Designing a minibinder against a DUF4783 domain-containing protein from Bacteroidota

Target sequence: MTFNEQDQVKIPDGISIAFKAGNAAELSKYMNSTVGVLLLDKEDFYKKNVAEAILNDFFTTYRTRDFIIRHQGAKSDAQYAIGILKTERGDFRVYFLLKKVGSELLIHTIRIEAENGK

Starting binder sequence: MSKEEEVKFREVFNGIASKMTVKDLKKILPKFSEKSLKKILKEIKKVKKLPPGSLEIMSLTDKNGNLYYFIFFKDKKDKNVYIEIYKEERLKNQ

Backbone model:
Amino acid sequence: MTFNEQDQVKIPDGISIAFKAGNAAELSKYMNSTVGVLLLDKEDFYKKNVAEAILNDFFTTYRTRDFIIRHQGAKSDAQYAIGILKTERGDFRVYFLLKKVGSELLIHTIRIEAENGK
Amino acid sequence: MSKEEEVKFREVFNGIASKMTVKDLKKILPKFSEKSLKKILKEIKKVKKLPPGSLEIMSLTDKNGNLYYFIFFKDKKDKNVYIEIYKEERLKNQ
């Protein structure tokens, strides 16, 4: 007996665990070879290892404490999530976008913005 | 926040955005300024130029300070730009 499951939006748990732990190396395992990163006002495309270094510096500077997904969804072969990253220096709104590459969902975009616009 | 409030996202609109005008957006989003509606249109135009299968996210607040998320995607087959619009709602009584 099989049921149709139309809305199987399953962001890998490892991504939110990595954000919560401030573990950029773990997060990079889910990244595409090139990732668009917006961090606080700076937006560019980086190779995975550079994106990892940039995020590691951010996580270390702000000392992450928690990460909570507020919303997630899927369109075609893309999945996205919107969450709140709680740090010792304030809260940040995080958006990330995954796209299917072969059989894997890989991060193509990460955006981190101050929740209060500062 | 002093207390964690339950938050949900209410779907405001889901459909084709490729040919939307300011008037169309104003009907869907009556609490938004014209400047904000033009930002949405600008994003639609940007997504039109992206590869098929592209997805972009932005957020905006309306005149009352309510937060909305806009998810744009360019369909692989018909190459139209689609938009999903969600309003973030904080549930005080839940």
């Amino acid at each position: 007996m099989t049921f149709n499951e139309q809305d199987q939006v399953k962001i890998p748990d490892g991504i939110s665990i990595a954000f919560k732990a401030g573990n950029a190396a773990e997060l990079s395992k889910y990244m595409n070879s090139t990732v668009g990163v917006l961090l606080l006002d700076k937006e560019d495309f980086y190779k995975k290892n550079v994106a990892e270094a940039i995020l590691n510096d951010f996580f270390t500077t702000y000392r992450t404490r928690d990460f909570i997904i507020r919303h997630q969804g899927a369109k075609s072969d893309a999945q996205y999530a919107i969450g709140i990253l709680k740090t010792e220096r304030g809260d940040f709104r995080v958006y990330f976008l995954l796209k299917k590459v072969g059989s894997e969902l890989l991060i193509h975009t990460i955006r981190i913005e101050a929740e209060n616009g500062k | 926040m002093s207390k964690e409030e339950e938050v949900k996202f209410r779907e405001v609109f889901n459909g084709i955005a490729s040919k939307m005008t300011v008037k169309d957006l104003k009907k869907i989003l009556p609490k938004f300024s014209e400047k904000s509606l033009k930002k949405i249109l600008k994003e639609i135009k940007k997504v039109k130029k992206l590869p098929p299968g592209s997805l972009e996210i932005m957020s905006l607040t309306d005149k009352n300070g309510n937060l909305y998320y806009f998810i744009f995607f360019k369909d692989k087959k018909d190459k139209n730009v689609y938009i999903e619009i969600y309003k973030e709602e904080r549930l005080k009584n839940q």

Nothing here was measured: all structures and effects on binding are computed predictions.

Q: The first mutant has serine in place of Phe9 and asparagine in place of both Ser59 and Tyr69. In the starting binder's strands, Phe9 lies against target Arg70 and His71, Tyr69 meets target Ile82, and Ser59 has no lasting contact. Is the mutant better, worse or the same?

A: Better, by prediction, and it becomes the working design. Ser9 only grazes its old partners, Asn69 keeps target Ile82, and Asn59 reaches target Arg93. Binder Ile57 also gains target Ile82, and binder Glu88 forms a salt bridge with target Arg70. Removing bulky rings may let the surfaces settle together, though no single substitution can take the credit.

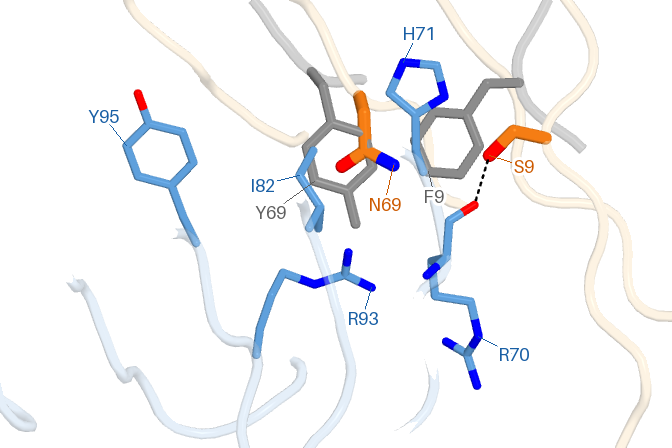
Serine in place of Phe9 and asparagine in place of Tyr69, with old side chains gray, new ones orange, and target Arg70, His71 and Ile82 blue. In every panel, a dashed line is a polar contact in that particular model; the discussion ignores those that don't recur across predictions.

Q: Glu84, on binder strand 4, rests against target Lys75 and pairs with its charge. Does isoleucine in its place do anything to binding?

A: Yes, it greatly weakens predicted binding. No reliable binding arrangement emerges, plausibly because the salt bridge helps anchor the binder.

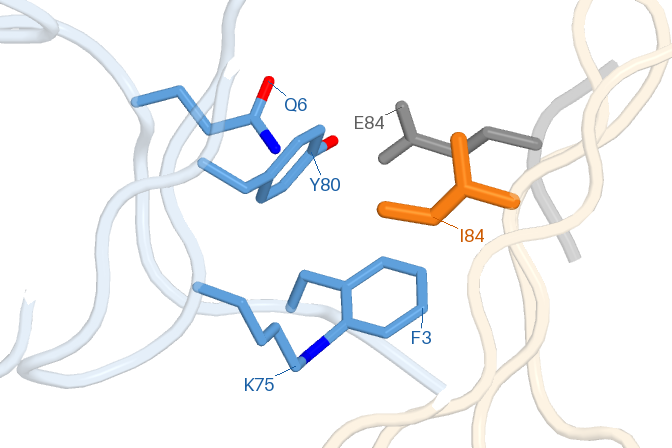
Isoleucine in place of Glu84, near target Lys75 and Tyr80.

Q: Is tyrosine in place of Phe73, a strand 3 residue touching target Lys75, likely to hurt the interaction?

A: No, it is predicted to help, and it joins the working design. The Lys75 contact stays. Binder Ser9 gains a hydrogen bond to target His71 and binder Leu67 meets target Arg93, while binder Glu88 loses its packing against target Arg70. A hydroxyl may suit the polar surroundings of the lysine.

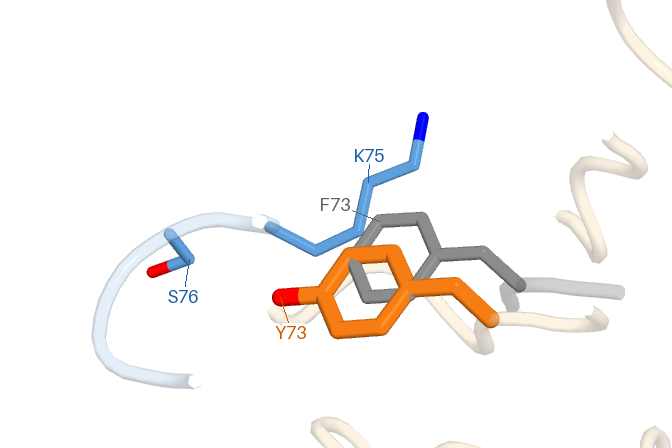
Tyrosine in place of Phe73, beside target Lys75 and Ser76.

Q: Glu4 sits in a binder loop without lasting target contact. With methionine in its place, is the mutant better, worse or the same?

A: Worse, in the prediction. Methionine makes no lasting contact either, so the contacts do not explain the loss.

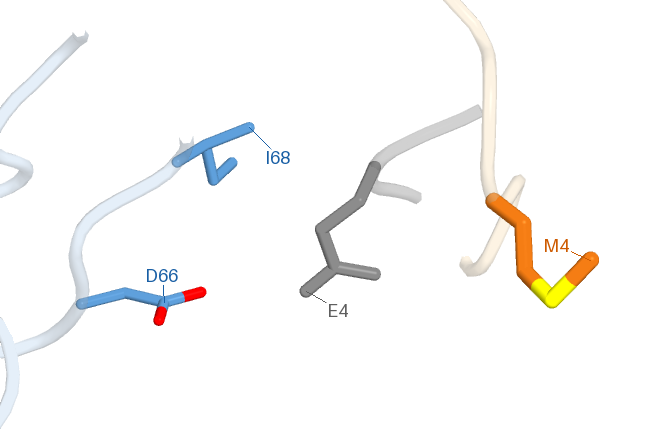
Methionine in place of Glu4, with target Asp66 and Ile68.

Q: Does threonine in place of Asn14, which only brushes target Lys75 from strand 1, change binding at all?

A: Not really, the computed effect is about neutral, and Asn14 stays. Threonine has no steady partner, suggesting that the faint contact matters little.

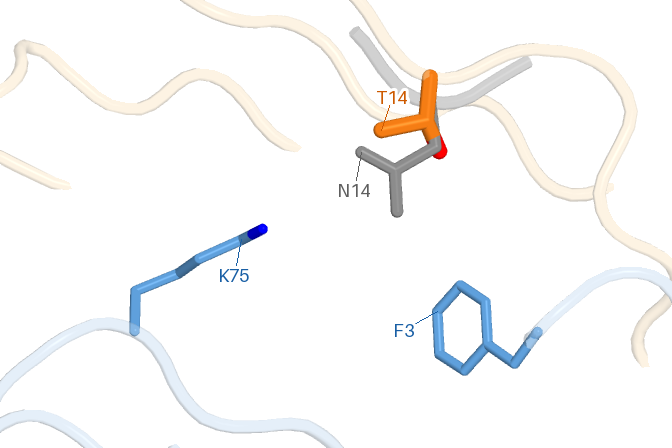
Threonine in place of Asn14, with target Phe3 and Lys75.

Q: Glu88, on binder strand 4, forms salt bridges with target Arg70 and Arg93 but lies near the like-charged target Glu115. Would glycine in its place hurt?

A: Yes, it is predicted to hurt badly, leaving the binder's placement uncertain. The salt bridges probably outweigh any repulsion, and glycine may also loosen the strand.

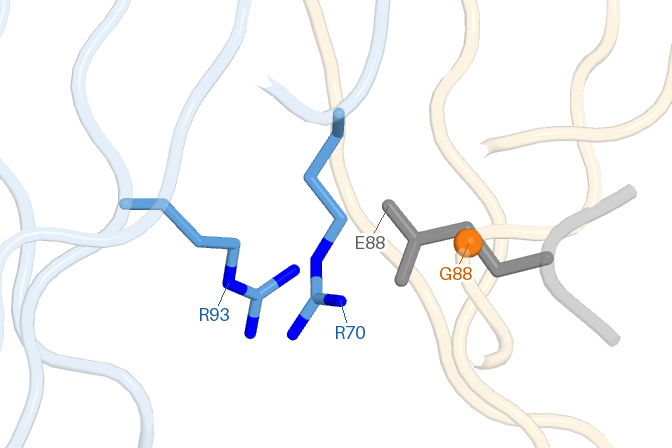
Glycine in place of Glu88, with target Arg70 and Arg93.

Q: How does glutamate in place of Leu67, which leans on target Arg93 from strand 3, compare with the working design?

A: Predicted binding is worse. Glu67 forms a salt bridge with Arg93, and binder Asn59 gains contact with that arginine, but the new charge sits near target Glu115. Repulsion and lost nonpolar packing may cost more than the bridge returns.

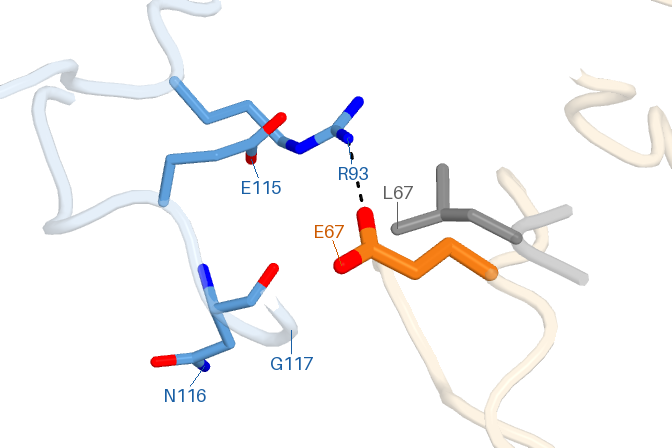
Glutamate in place of Leu67, near target Arg93 and Glu115.

Q: Ile57, on binder strand 2, contacts target Ile82 and Tyr95. Does tyrosine in its place affect binding?

A: Yes, it greatly strengthens predicted binding and is carried forward. Tyr57 keeps both partners and binder Asn59 gains a hydrogen bond to target Glu113, although binder Glu56 loses a salt bridge to target Arg111. The broader ring probably covers this hydrophobic patch more fully.

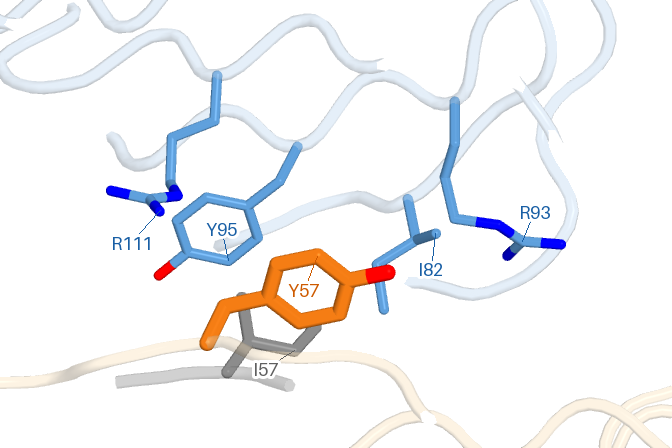
Tyrosine in place of Ile57, with target Ile82, Arg93, Tyr95 and Arg111.

Q: The next mutant has proline in place of Val7, serine in place of Asn59 and tyrosine in place of Asn69. Val7, on strand 1, touches target Arg70. Asn59 touches target Arg93 and hydrogen-bonds to target Glu113, while Asn69 touches target Ile82 and hydrogen-bonds to Arg93. Is the combination likely to hurt?

A: Yes, the predicted loss is large. Pro7 keeps its contact, and Tyr69 keeps its partners and adds target His71. However, Ser59 only skims Arg93 and lacks the bond to Glu113, and binder Ser9 stops packing against His71. The lost bond, crowding by tyrosine and strain from proline could each contribute.

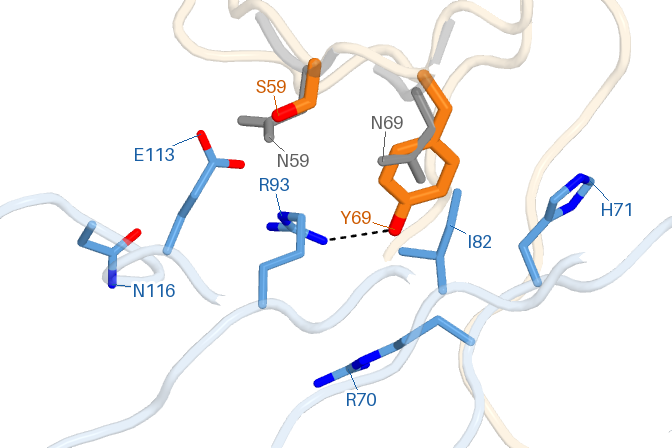
Tyrosine in place of Asn69 and serine in place of Asn59, with target His71, Ile82, Arg93 and Glu113.

Q: Is leucine in place of Val7, next to target Arg70, better, worse or the same?

A: Worse, as modelled. Leu7 still touches Arg70, but binder Glu88 loses its salt bridge to that arginine. The longer side chain may disturb the pairing.

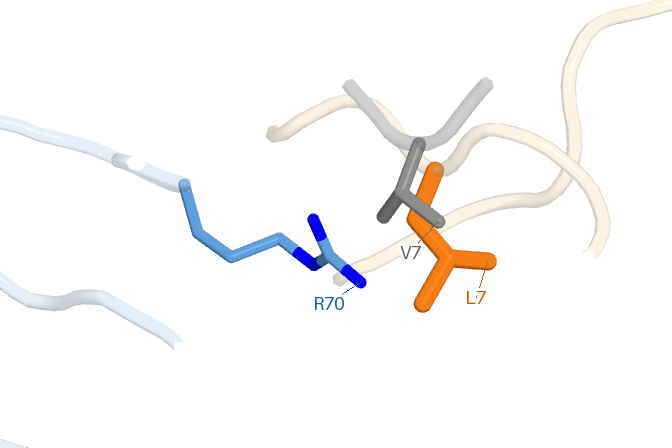
Leucine in place of Val7, beside target Arg70.

Q: Does isoleucine in place of Tyr86, which lies against target His71 from strand 4, make any difference?

A: Not really, predicted binding is about level, so Tyr86 stays. Ile86 still meets His71. That histidine trades its contacts with binder Ser9 for a hydrogen bond with binder Glu84, and Ser9 bonds to the backbone of target Arg70. Binder Ile71 gains target Tyr95, while Glu84 loses packing against target Lys75. These shifts may cancel out.

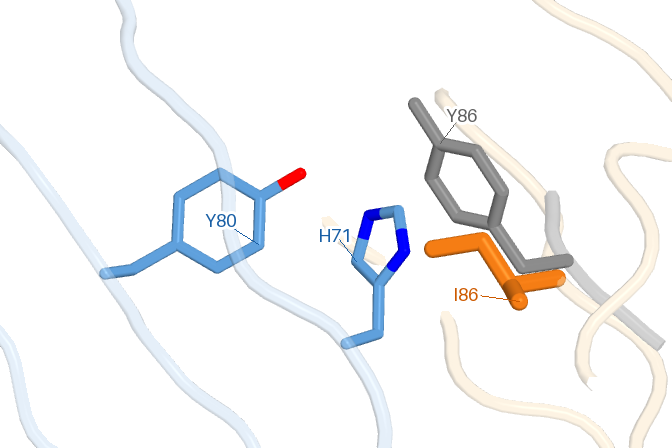
Isoleucine in place of Tyr86, with target His71 and Tyr80.

Q: Would asparagine in place of Tyr73, the strand 3 neighbour of target Lys75, harm the interaction?

A: No, it is expected to stay about the same, and the working design keeps Tyr73. Asn73 still contacts Lys75. Since tyrosine beats phenylalanine and asparagine matches tyrosine, a polar group may matter more here than a ring.

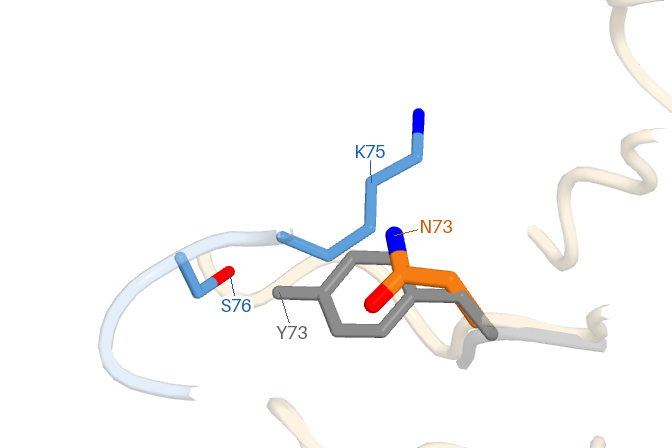
Asparagine in place of Tyr73, beside target Lys75 and Ser76.

Q: Ile71, on binder strand 3, sits against target Tyr80. Is tryptophan in its place better, worse or the same?

A: Far worse, by prediction, with no dependable model of the complex. The large ring probably cannot fit in the space that isoleucine fills.

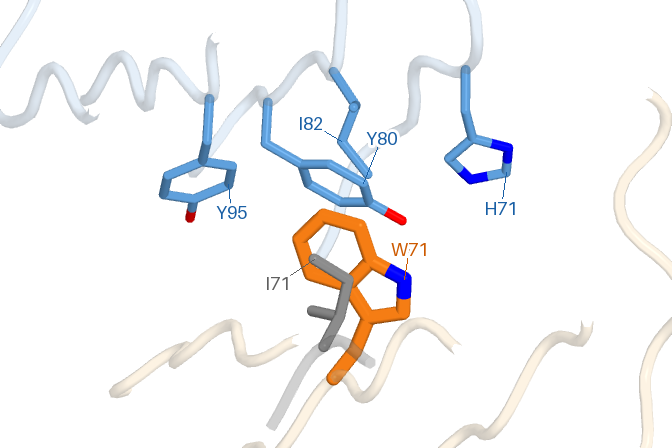
Tryptophan in place of Ile71, among target His71, Tyr80, Ile82 and Tyr95.

Q: Does proline in place of Val7, beside target Arg70, do anything on its own?

A: Yes, it weakens predicted binding. Pro7 retains Arg70, which binder Leu91 now touches too, but binder Glu84 loses a hydrogen bond to target Tyr80. Proline lacks a backbone amide hydrogen and may distort the strand. The loss is smaller than in the earlier mutant containing Pro7, suggesting that the changes at 59 and 69, taken together, add harm there.

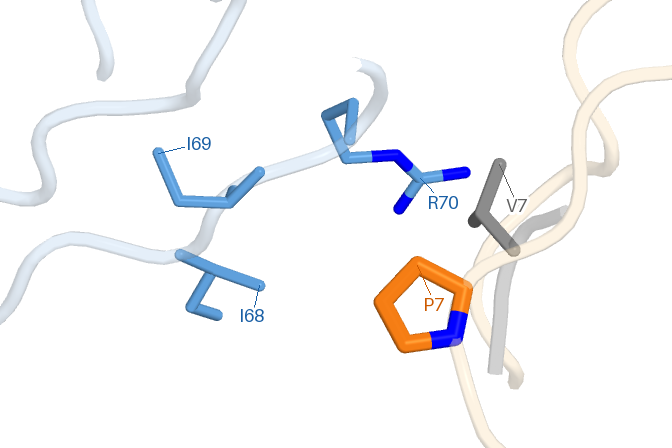
Proline in place of Val7, with target Ile68, Ile69 and Arg70.

Q: Another mutant has arginine in place of Glu5, leucine in place of Val7 and lysine in place of Leu55. Glu5 is a loop residue without a steady partner, Val7 touches target Arg70, and Leu55, on strand 2, nestles among target Lys75, Tyr80 and Leu97. Is this likely to hurt?

A: Yes, severely in the prediction, which finds no convincing way to seat the binder. Lysine would bring charge into a largely nonpolar site beside another lysine. Its share is uncertain, since Leu7 is unfavorable alone and Arg5 is not tested separately.

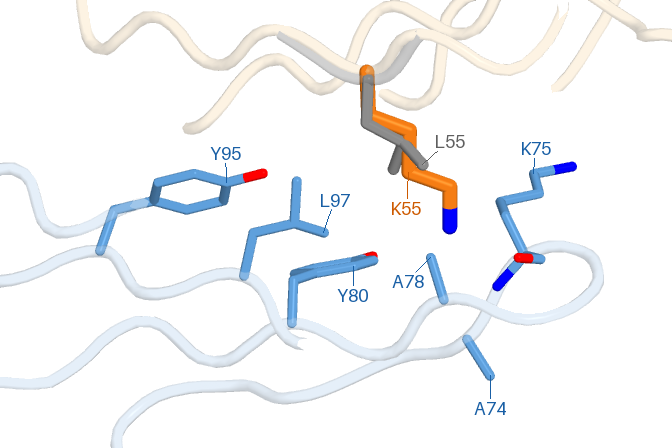
Lysine in place of Leu55, laid onto the working design's pose, with target Lys75, Tyr80 and Leu97.

Q: Asn59, on binder strand 2, touches target Arg93 and hydrogen-bonds to target Glu113. Is lysine in its place better, worse or the same?

A: Worse, as computed. Lys59 still touches Arg93 and bonds to the backbone of target Ala114 instead of Glu113. Placing a positive charge beside the arginine probably outweighs the new bond.

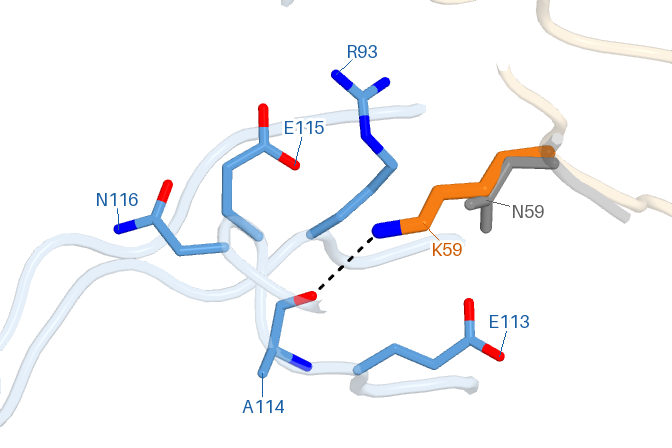
Lysine in place of Asn59, with target Arg93, Glu113 and Ala114.

The best design overall carries Ser9, Tyr57, Asn59, Asn69 and Tyr73. It is predicted to bind far better than the starting binder, with a confidently modelled interface.

Final binder sequence: MSKEEEVKSREVFNGIASKMTVKDLKKILPKFSEKSLKKILKEIKKVKKLPPGSLEYMNLTDKNGNLYNFIFYKDKKDKNVYIEIYKEERLKNQ

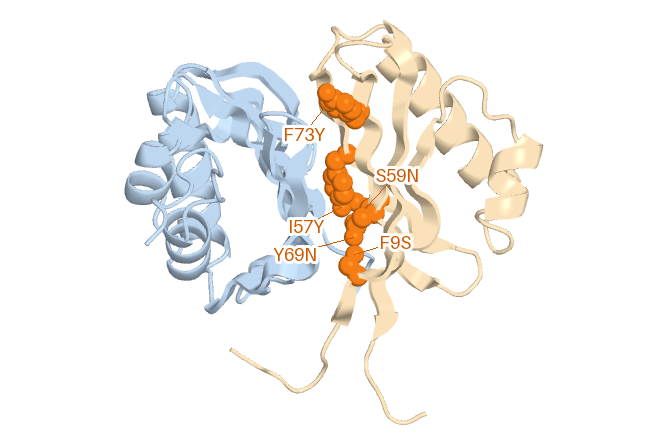
The whole final complex, with the target pale blue, the binder pale orange and side chains that differ from the start as orange spheres.

For this target, the predictions favor binder strands that cover a hydrophobic patch and complement the charges around it. Binder Leu55, Tyr57 and Ile71 together cover target Tyr80, Ile82, Tyr95 and Leu97, with tyrosine preferred at 57 and moderate size at 71. Binder Glu84 and Glu88 supply negative charge for target Lys75, Arg70 and Arg93, while binder Val7 and Leu67 give the arginines nonpolar support. Small polar residues at binder positions 9, 59 and 69 are favored as a group. Position 73 accepts tyrosine or asparagine, and 86 accepts tyrosine or isoleucine.

On the binder, the predictions argue against removing Glu84 or Glu88, crowding position 71 with tryptophan, or placing leucine or proline at 7 or methionine at 4. They also disfavor new charges near like charges on the target, as at 59, 67 and possibly 55.